Editing a nanobody against a CopG family protein

The target is a CopG family ribbon-helix-helix protein from Candidatus Bathyarchaeota archaeon, or possibly one domain of it: MLGYNLSSKSKKDTVIITVRLPRLYVEYLDKLVENSVFMSRGECVRFAIKELINEEFQRRSRSKNLMEG

Starting nanobody, numbered sequentially along the chain: QVQLVESGGGLVQAGGSLRLSCAASGNVRVLDPRGWYRQTPGSQRELVATIIQSLFTDAGNTNYVDSVKGRFTISGDNAKNTVYLQMSSLKPEDTAVYYCNLLTLDLGPPKIDKYWGQGTQVTVSS

Co-folded model of the target and the binder:
Amino acid sequence: MLGYNLSSKSKKDTVIITVRLPRLYVEYLDKLVENSVFMSRGECVRFAIKELINEEFQRRSRSKNLMEG
Amino acid sequence: QVQLVESGGGLVQAGGSLRLSCAASGNVRVLDPRGWYRQTPGSQRELVATIIQSLFTDAGNTNYVDSVKGRFTISGDNAKNTVYLQMSSLKPEDTAVYYCNLLTLDLGPPKIDKYWGQGTQVTVSS
Repeated sequence: MLGYNLSSKSKKDTVIITVRLPRLYVEYLDKLVENSVFMSRGECVRFAIKELINEEFQRRSRSKNLMEG
Repeated sequence: QVQLVESGGGLVQAGGSLRLSCAASGNVRVLDPRGWYRQTPGSQRELVATIIQSLFTDAGNTNYVDSVKGRFTISGDNAKNTVYLQMSSLKPEDTAVYYCNLLTLDLGPPKIDKYWGQGTQVTVSS
């Protein structure tokens, strides 16, 4: 579906960020990895960020469609 | 209390297809991770597939064991609190009891509780 985003360009289209997280949050992520919910801490974080972005996108689309009365 | 009910198992010839369903009820949330495992007599349960659903799209995050990639698809229906396993190109070695599970997660210290269904038999004849 998004084939060109999965091409060789996708390796160049990433940025590393550094964040400090509570120890318990990281332990929680590790439990999800241990149980095969995600394959890595990074996958967990990327999924969470995608959910945040999807929530904002859906909210904006819904507001435009409902024509506030 | 969480209850899981699998259905859709049965007897099918090699190369055939089946769709398993797992309906969840009780104190469950859409984001509680779900999965399918399978077990043959004398062996431990083996992972087949996992899913964590998206609240905002029909897509979620899915993972599969290598032996089923390209043949099985895990998916969810948030409105029905149900996950599915679409099995295609079935082989005799896929014969097993299939269990769905659901994980609930607590904060600090991290604790995962696992809930299992009673299982549904899948038998693939040659």

Every structure described here, and every gain, loss or lack of change, is a computational estimate rather than a measurement.

Candidate 1. I52M/P110W changed CDR2's I52, which touched target V37, F38 and F47, and CDR3's P110, which touched target L24 and E27. The modelled interface improved, and this became the baseline. M52 kept its predecessor's contacts and added target L32, while W110 lay against target L24, Y25 and Y28. Either longer side chain may have covered more hydrophobic surface.

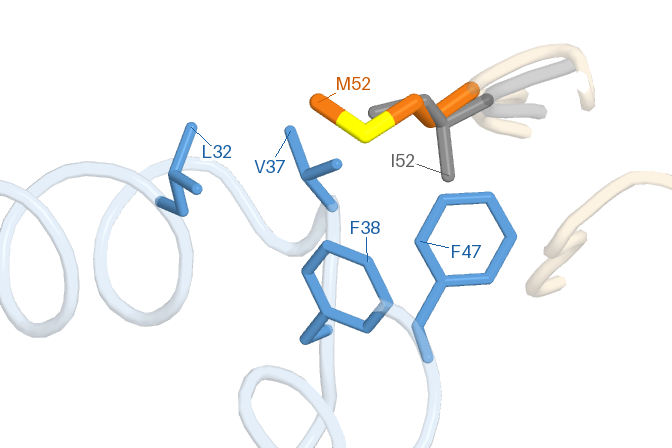
I52M beside target L32, V37, F38 and F47, with the old side chain gray, the new one orange and target residues blue. In every panel, a dashed line is a polar contact in that particular model; some don't hold up in repeat predictions, and the text doesn't count them.

Candidate 2. M52I/L55P/W110G altered both new hydrophobic contacts and CDR2's L55, whose backbone hydrogen-bonded to target E51. By the model, it was less likely to bind, and the baseline stood. No reliable pose emerged. Proline lacks a backbone NH to donate, though the two shortened side chains could also have mattered.

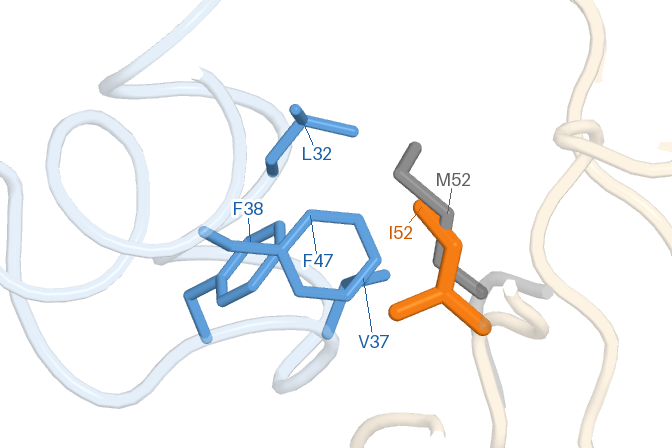
M52I beside target L32, V37, F38 and F47.

Candidate 3. P33Q/L103Y replaced a CDR1 proline resting on target V37 and a CDR3 leucine against target N35. The modelled interface deteriorated sharply, so both edits were dropped. The placement was uncertain; lost proline rigidity or crowding by tyrosine are possible causes.

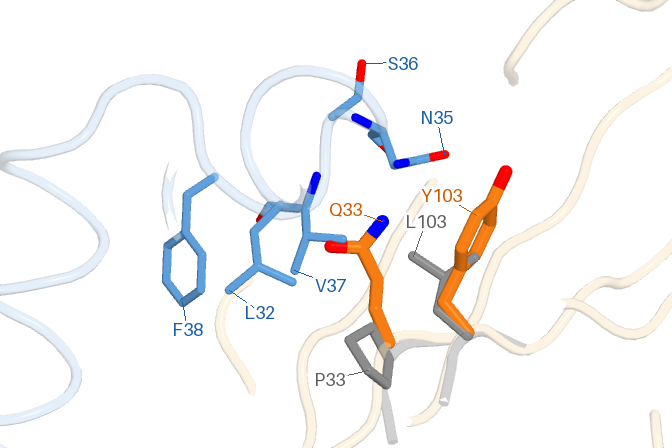
P33Q/L103Y laid onto the baseline pose, near target L32, N35, S36, V37 and F38.

Candidate 4. M52W/I112L changed the methionine among target L32, V37, F38 and F47, and a CDR3 isoleucine touching target Y28 and K31. Binding became much less likely in the model, and the baseline stayed. Without a trustworthy pose, one can only suspect that tryptophan was too bulky.

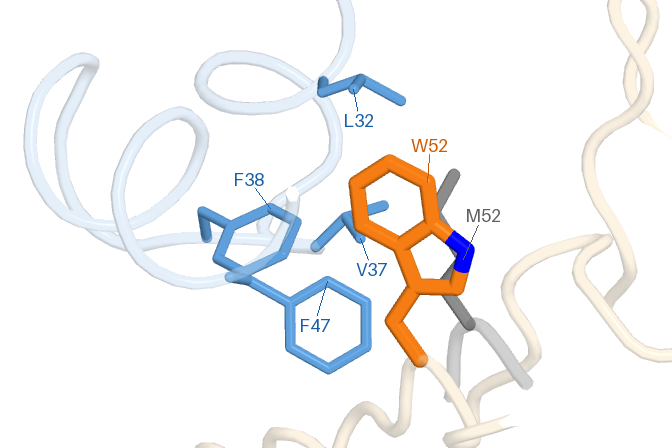
M52W beside target L32, V37, F38 and F47.

Candidate 5. M52R/F56R/K114D involved that same methionine, CDR2's F56 against target E51, N54, E55 and Q58, and CDR3's K114, hydrogen-bonded to target N35. A large deterioration of the modelled interface ruled it out. Its position could not be settled. Charge in a hydrophobic patch is usually costly, but M52R was not tested alone.

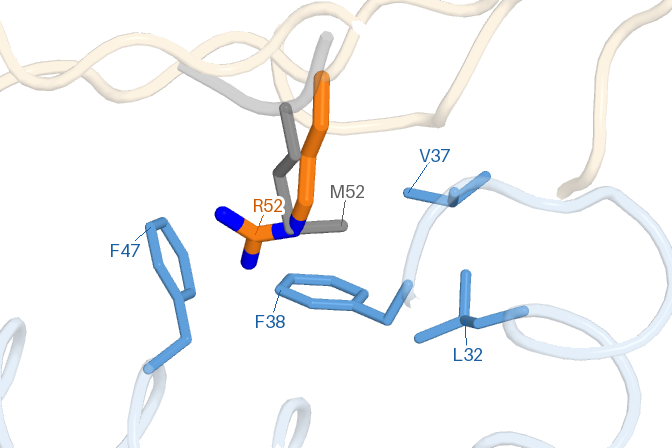
M52R beside target L32, V37, F38 and F47.

Candidate 6. P33M/L55N replaced the proline on target V37 and the leucine whose backbone bonded to target E51. The model rated it far less likely to bind, and it was discarded. Again no dependable pose formed, as with P33Q, suggesting that the proline may help shape CDR1.

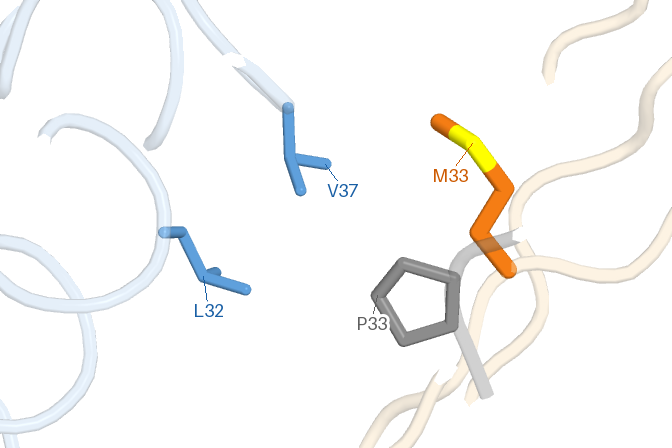
P33M beside target L32 and V37.

Candidate 7. L31H/D32N/L55Q changed two CDR1 residues with no steady target contact, plus the leucine bonded through its backbone to target E51. The modelled interface improved greatly, making this the baseline. H31 packed against target E51 and hydrogen-bonded to it, Q55 kept the backbone bond, and N32 still had no steady partner. The new bond plausibly helped, as might removing a negative charge from the loop approaching that glutamate.

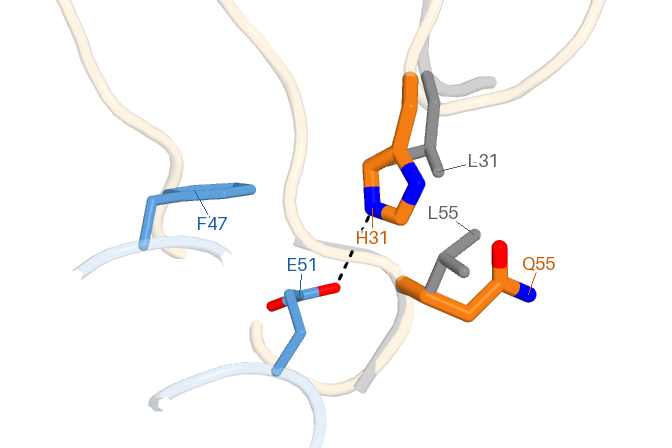
L31H and L55Q beside target F47 and E51.

Candidate 8. F56Y/T57R edited CDR2 where F56 touched target E51, N54 and E55, and T57 touched target N54. The modelled interface was about as good as before, so the baseline remained. Y56 added target Q58, R57 only grazed target Q58, S61 and R62, and binder D58 gained a hydrogen bond to target N54. Gains and losses may have cancelled.

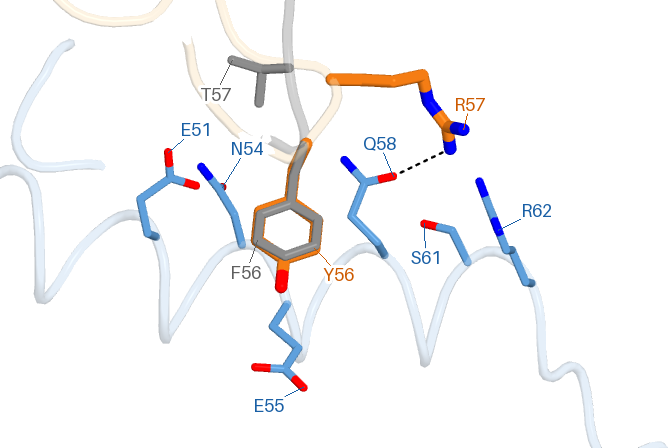
F56Y/T57R beside target E51, N54, E55, Q58, S61 and R62.

Candidate 9. T50S/S54E/T57S changed three CDR2 residues: T50 hydrogen-bonded to the backbone of target S36, S54 bonded to target E51, and T57 touched target N54. This candidate was much less likely to bind, by the model, and was set aside. No convincing pose was found. A glutamate facing target E51 could be repelled, and both threonines lost a methyl group.

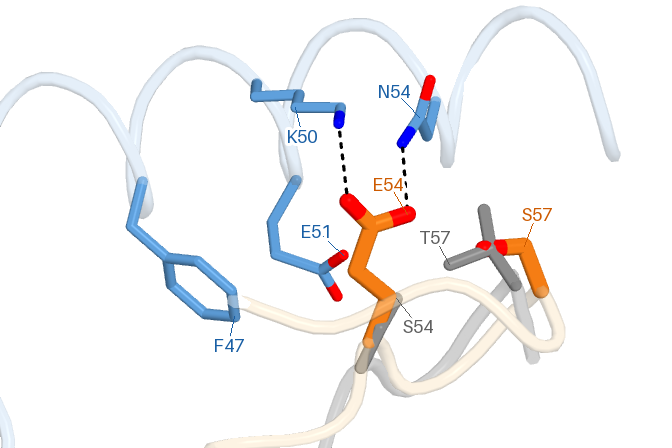
S54E and T57S near target F47, K50, E51 and N54.

Candidate 10. S54Y/L105G/W110G replaced the serine bonded to target E51, CDR3's L105 on target Y28, and W110, which touched target L24 and bonded to its backbone. The modelled interface deteriorated severely, leaving the baseline in place. The pose was unreliable, so crowding at binder position 54 could not be distinguished from lost CDR3 packing.

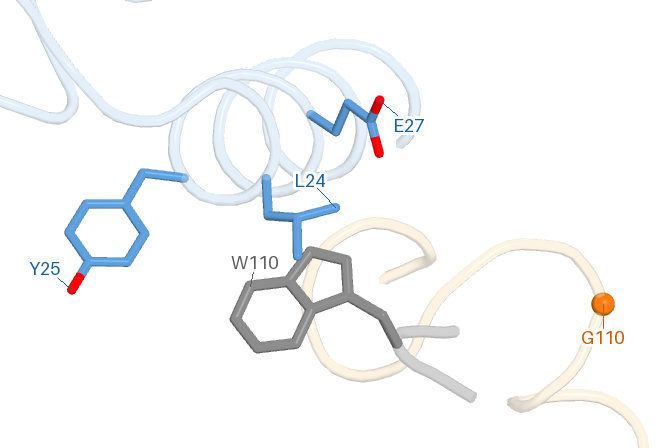
W110G laid onto the baseline pose, near target L24, Y25 and E27.

Candidate 11. T50Y/F56Y put tyrosines in place of the threonine bonded to target S36 and the phenylalanine on target E51, N54 and E55. Its modelled chance of binding fell steeply, and neither edit was kept. No firm placement emerged. Because F56Y was tolerated in candidate 8, suspicion falls on the much larger ring at binder position 50.

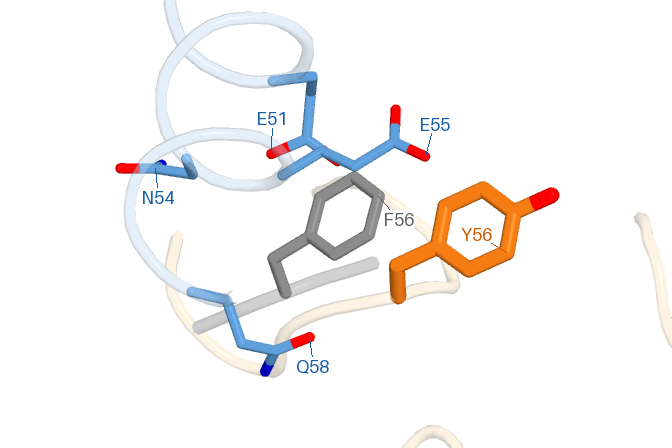
F56Y laid onto the baseline pose, beside target E51, N54, E55 and Q58.

Candidate 12. F56Y/L105S paired the same ring edit with replacement of the leucine on target Y28. The modelled interface deteriorated markedly, and the baseline held. Y56 kept its contacts and added target Q58, while S105 touched and hydrogen-bonded to target Y28. That bond probably could not make up for leucine's hydrophobic bulk.

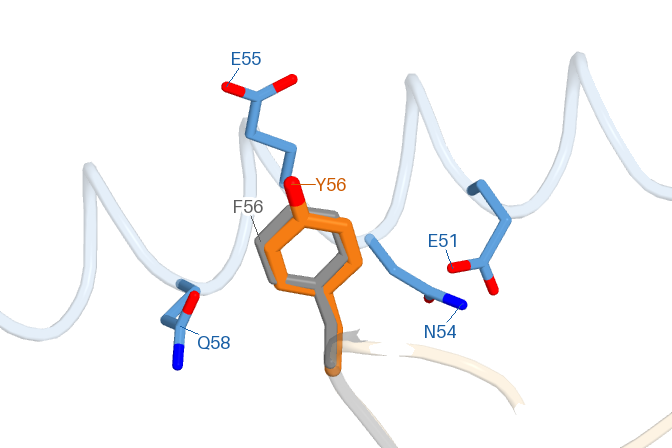
F56Y beside target E51, N54, E55 and Q58.

Candidate 13. H31Y/F56I changed two residues touching target E51: the hydrogen-bonded histidine and the phenylalanine that also reached target N54 and E55. The model judged binding far less likely, so both were dropped. Y31 had no steady contact, and I56 lay on target N54, E55 and Q58, bonding to the last through its backbone. Both had left target E51, a likely reason for the loss.

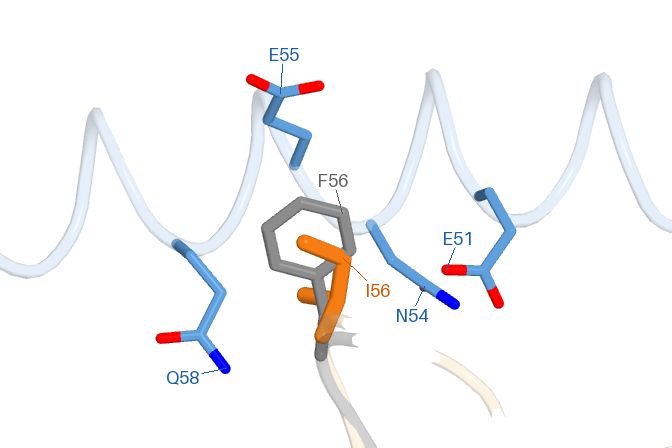
F56I beside target E51, N54, E55 and Q58.

Candidate 14. T57I/W110M replaced the threonine on target N54 and the tryptophan bonded to the backbone of target L24. The modelled interface deteriorated substantially, and the candidate was rejected. I57 still touched target N54 and M110 packed against target L24 and Y28. The tryptophan's bond vanished, as did one from framework N63 to the backbone of target S36, though these losses may not explain so large a fall.

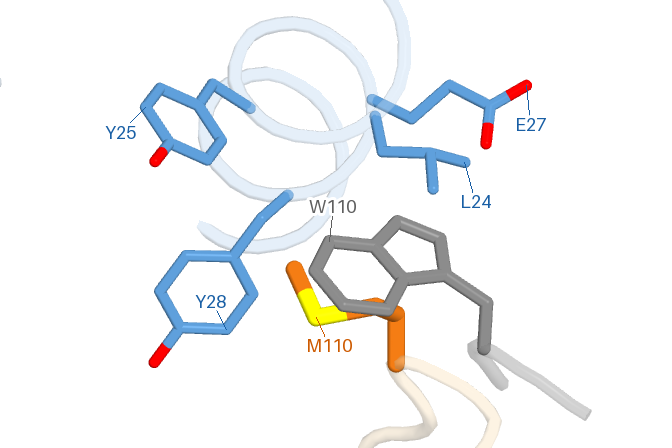
W110M beside target L24, Y25, E27 and Y28.

Candidate 15. W110G/I112M changed that tryptophan and the isoleucine against target Y28 and K31. By the model, it was more likely to bind, and it became the baseline. G110 only brushed target K31, and M112 rested on target N35. Binder L105 gained target K31 and L32, and binder D106 formed a backbone hydrogen bond to target K31. CDR3 apparently resettled, perhaps helped by glycine's flexibility.

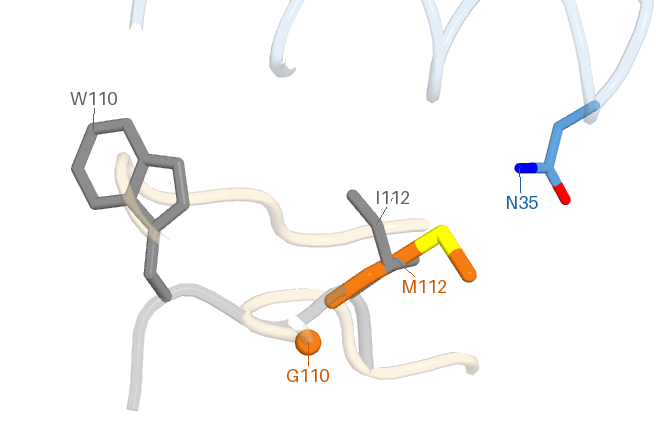
W110G/I112M near target N35, with the old binder laid onto the new pose.

Candidate 16. F56K/L103F replaced the ring on target E51, N54, E55 and Q58, and the leucine on target N35. The modelled interface deteriorated heavily, and the edits went no further. K56 touched only target N54 and E55 and came near the like-charged target R62. F103 added target V37, but binder D106 lost its bond to target K31. Repulsion and a disturbed CDR3 may both have contributed.

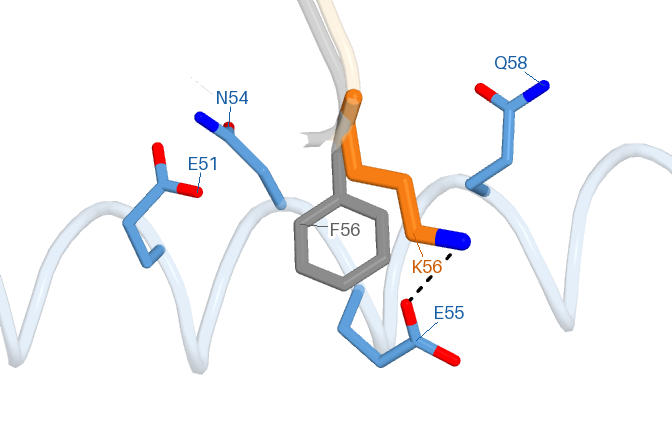
F56K beside target E51, N54, E55 and Q58.

Candidate 17. Q53L/F56Y changed a CDR2 glutamine that skimmed target F47 and E51, along with the ring on target E51, N54, E55 and Q58. The modelled likelihood of binding was essentially unchanged, and the baseline was retained. L53 scarcely reached target F47 and Y56 kept the same partners, so neither seemed to add anything.

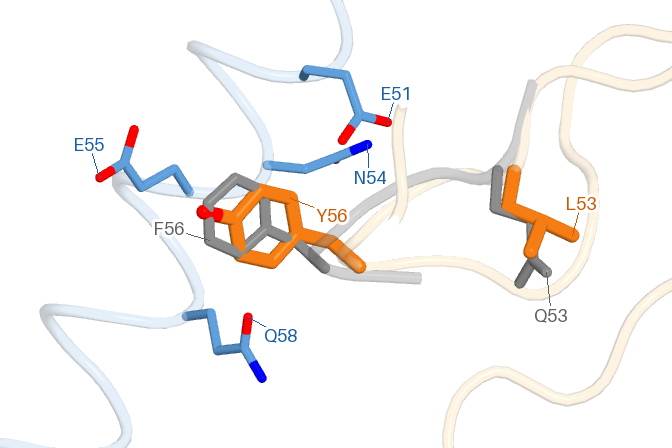
Q53L/F56Y near target E51, N54, E55 and Q58.

Candidate 18. F56Y/D58N/G110W edited that ring, a CDR2 aspartate without steady contact, and the glycine grazing target K31. The modelled interface deteriorated, so the baseline stayed. Y56 kept its contacts and N58 found no steady partner. W110 met target L24 and M112 gained target Y28, but binder L105 lost target K31 and L32, and binder T57 lost target N54. Tryptophan may have undone the resettling of CDR3.

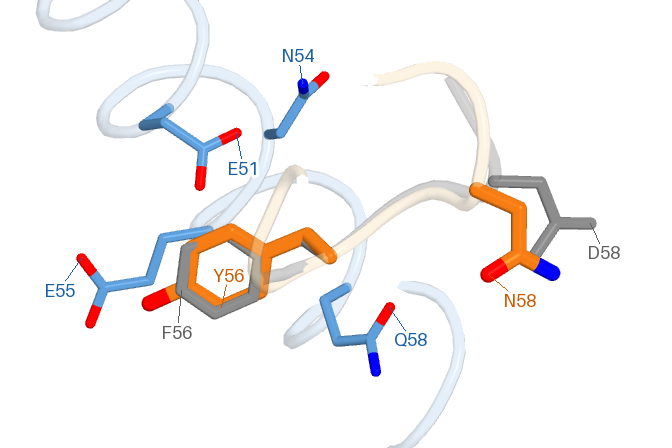
F56Y/D58N near target E51, N54, E55 and Q58.

Candidate 15 was the best overall, carrying L31H/D32N/I52M/L55Q/P110G/I112M. By the model, it was far more likely to bind than the start, with moderate confidence in its interface.

Final sequence: QVQLVESGGGLVQAGGSLRLSCAASGNVRVHNPRGWYRQTPGSQRELVATIMQSQFTDAGNTNYVDSVKGRFTISGDNAKNTVYLQMSSLKPEDTAVYYCNLLTLDLGPGKMDKYWGQGTQVTVSS

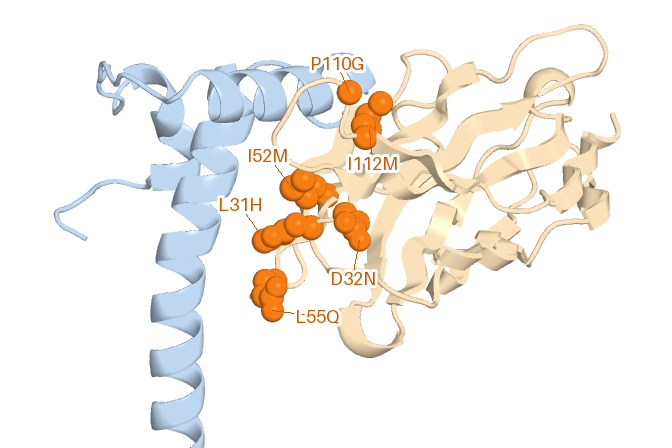
The final complex, with the target pale blue, the binder pale orange and side chains differing from the start as orange spheres.

The predictions favor three sets of contacts, although edits always came in groups, so single-position preferences remain inferences. The first covers target L32, V37, F38 and F47 with a flexible hydrophobic side chain, binder M52, beside P33 on target V37. Small polar binder residues T50, N61 and N63 bond to the backbone of target S36 and V37.

The second surrounds target E51 with hydrogen bonds from binder H31, S54 and the backbone of Q55. An aromatic ring at binder position 56, phenylalanine or tyrosine, lies along the same helix, with T57 on target N54.

The third sets hydrophobic CDR3 residues along another helix: L107 on target L24, Y25 and Y28, L105 on target Y28, K31 and L32, and L103 and M112 on target N35. Glycine at binder position 110 appears to suit this arrangement when paired with M112, and the backbones of binder D106, G108 and K111 bond to target K31.

The predictions argue against bulky rings at binder positions 50, 52, 54 and 103, charge at 52, 54 or 56, replacing P33 or H31, and shrinking L105.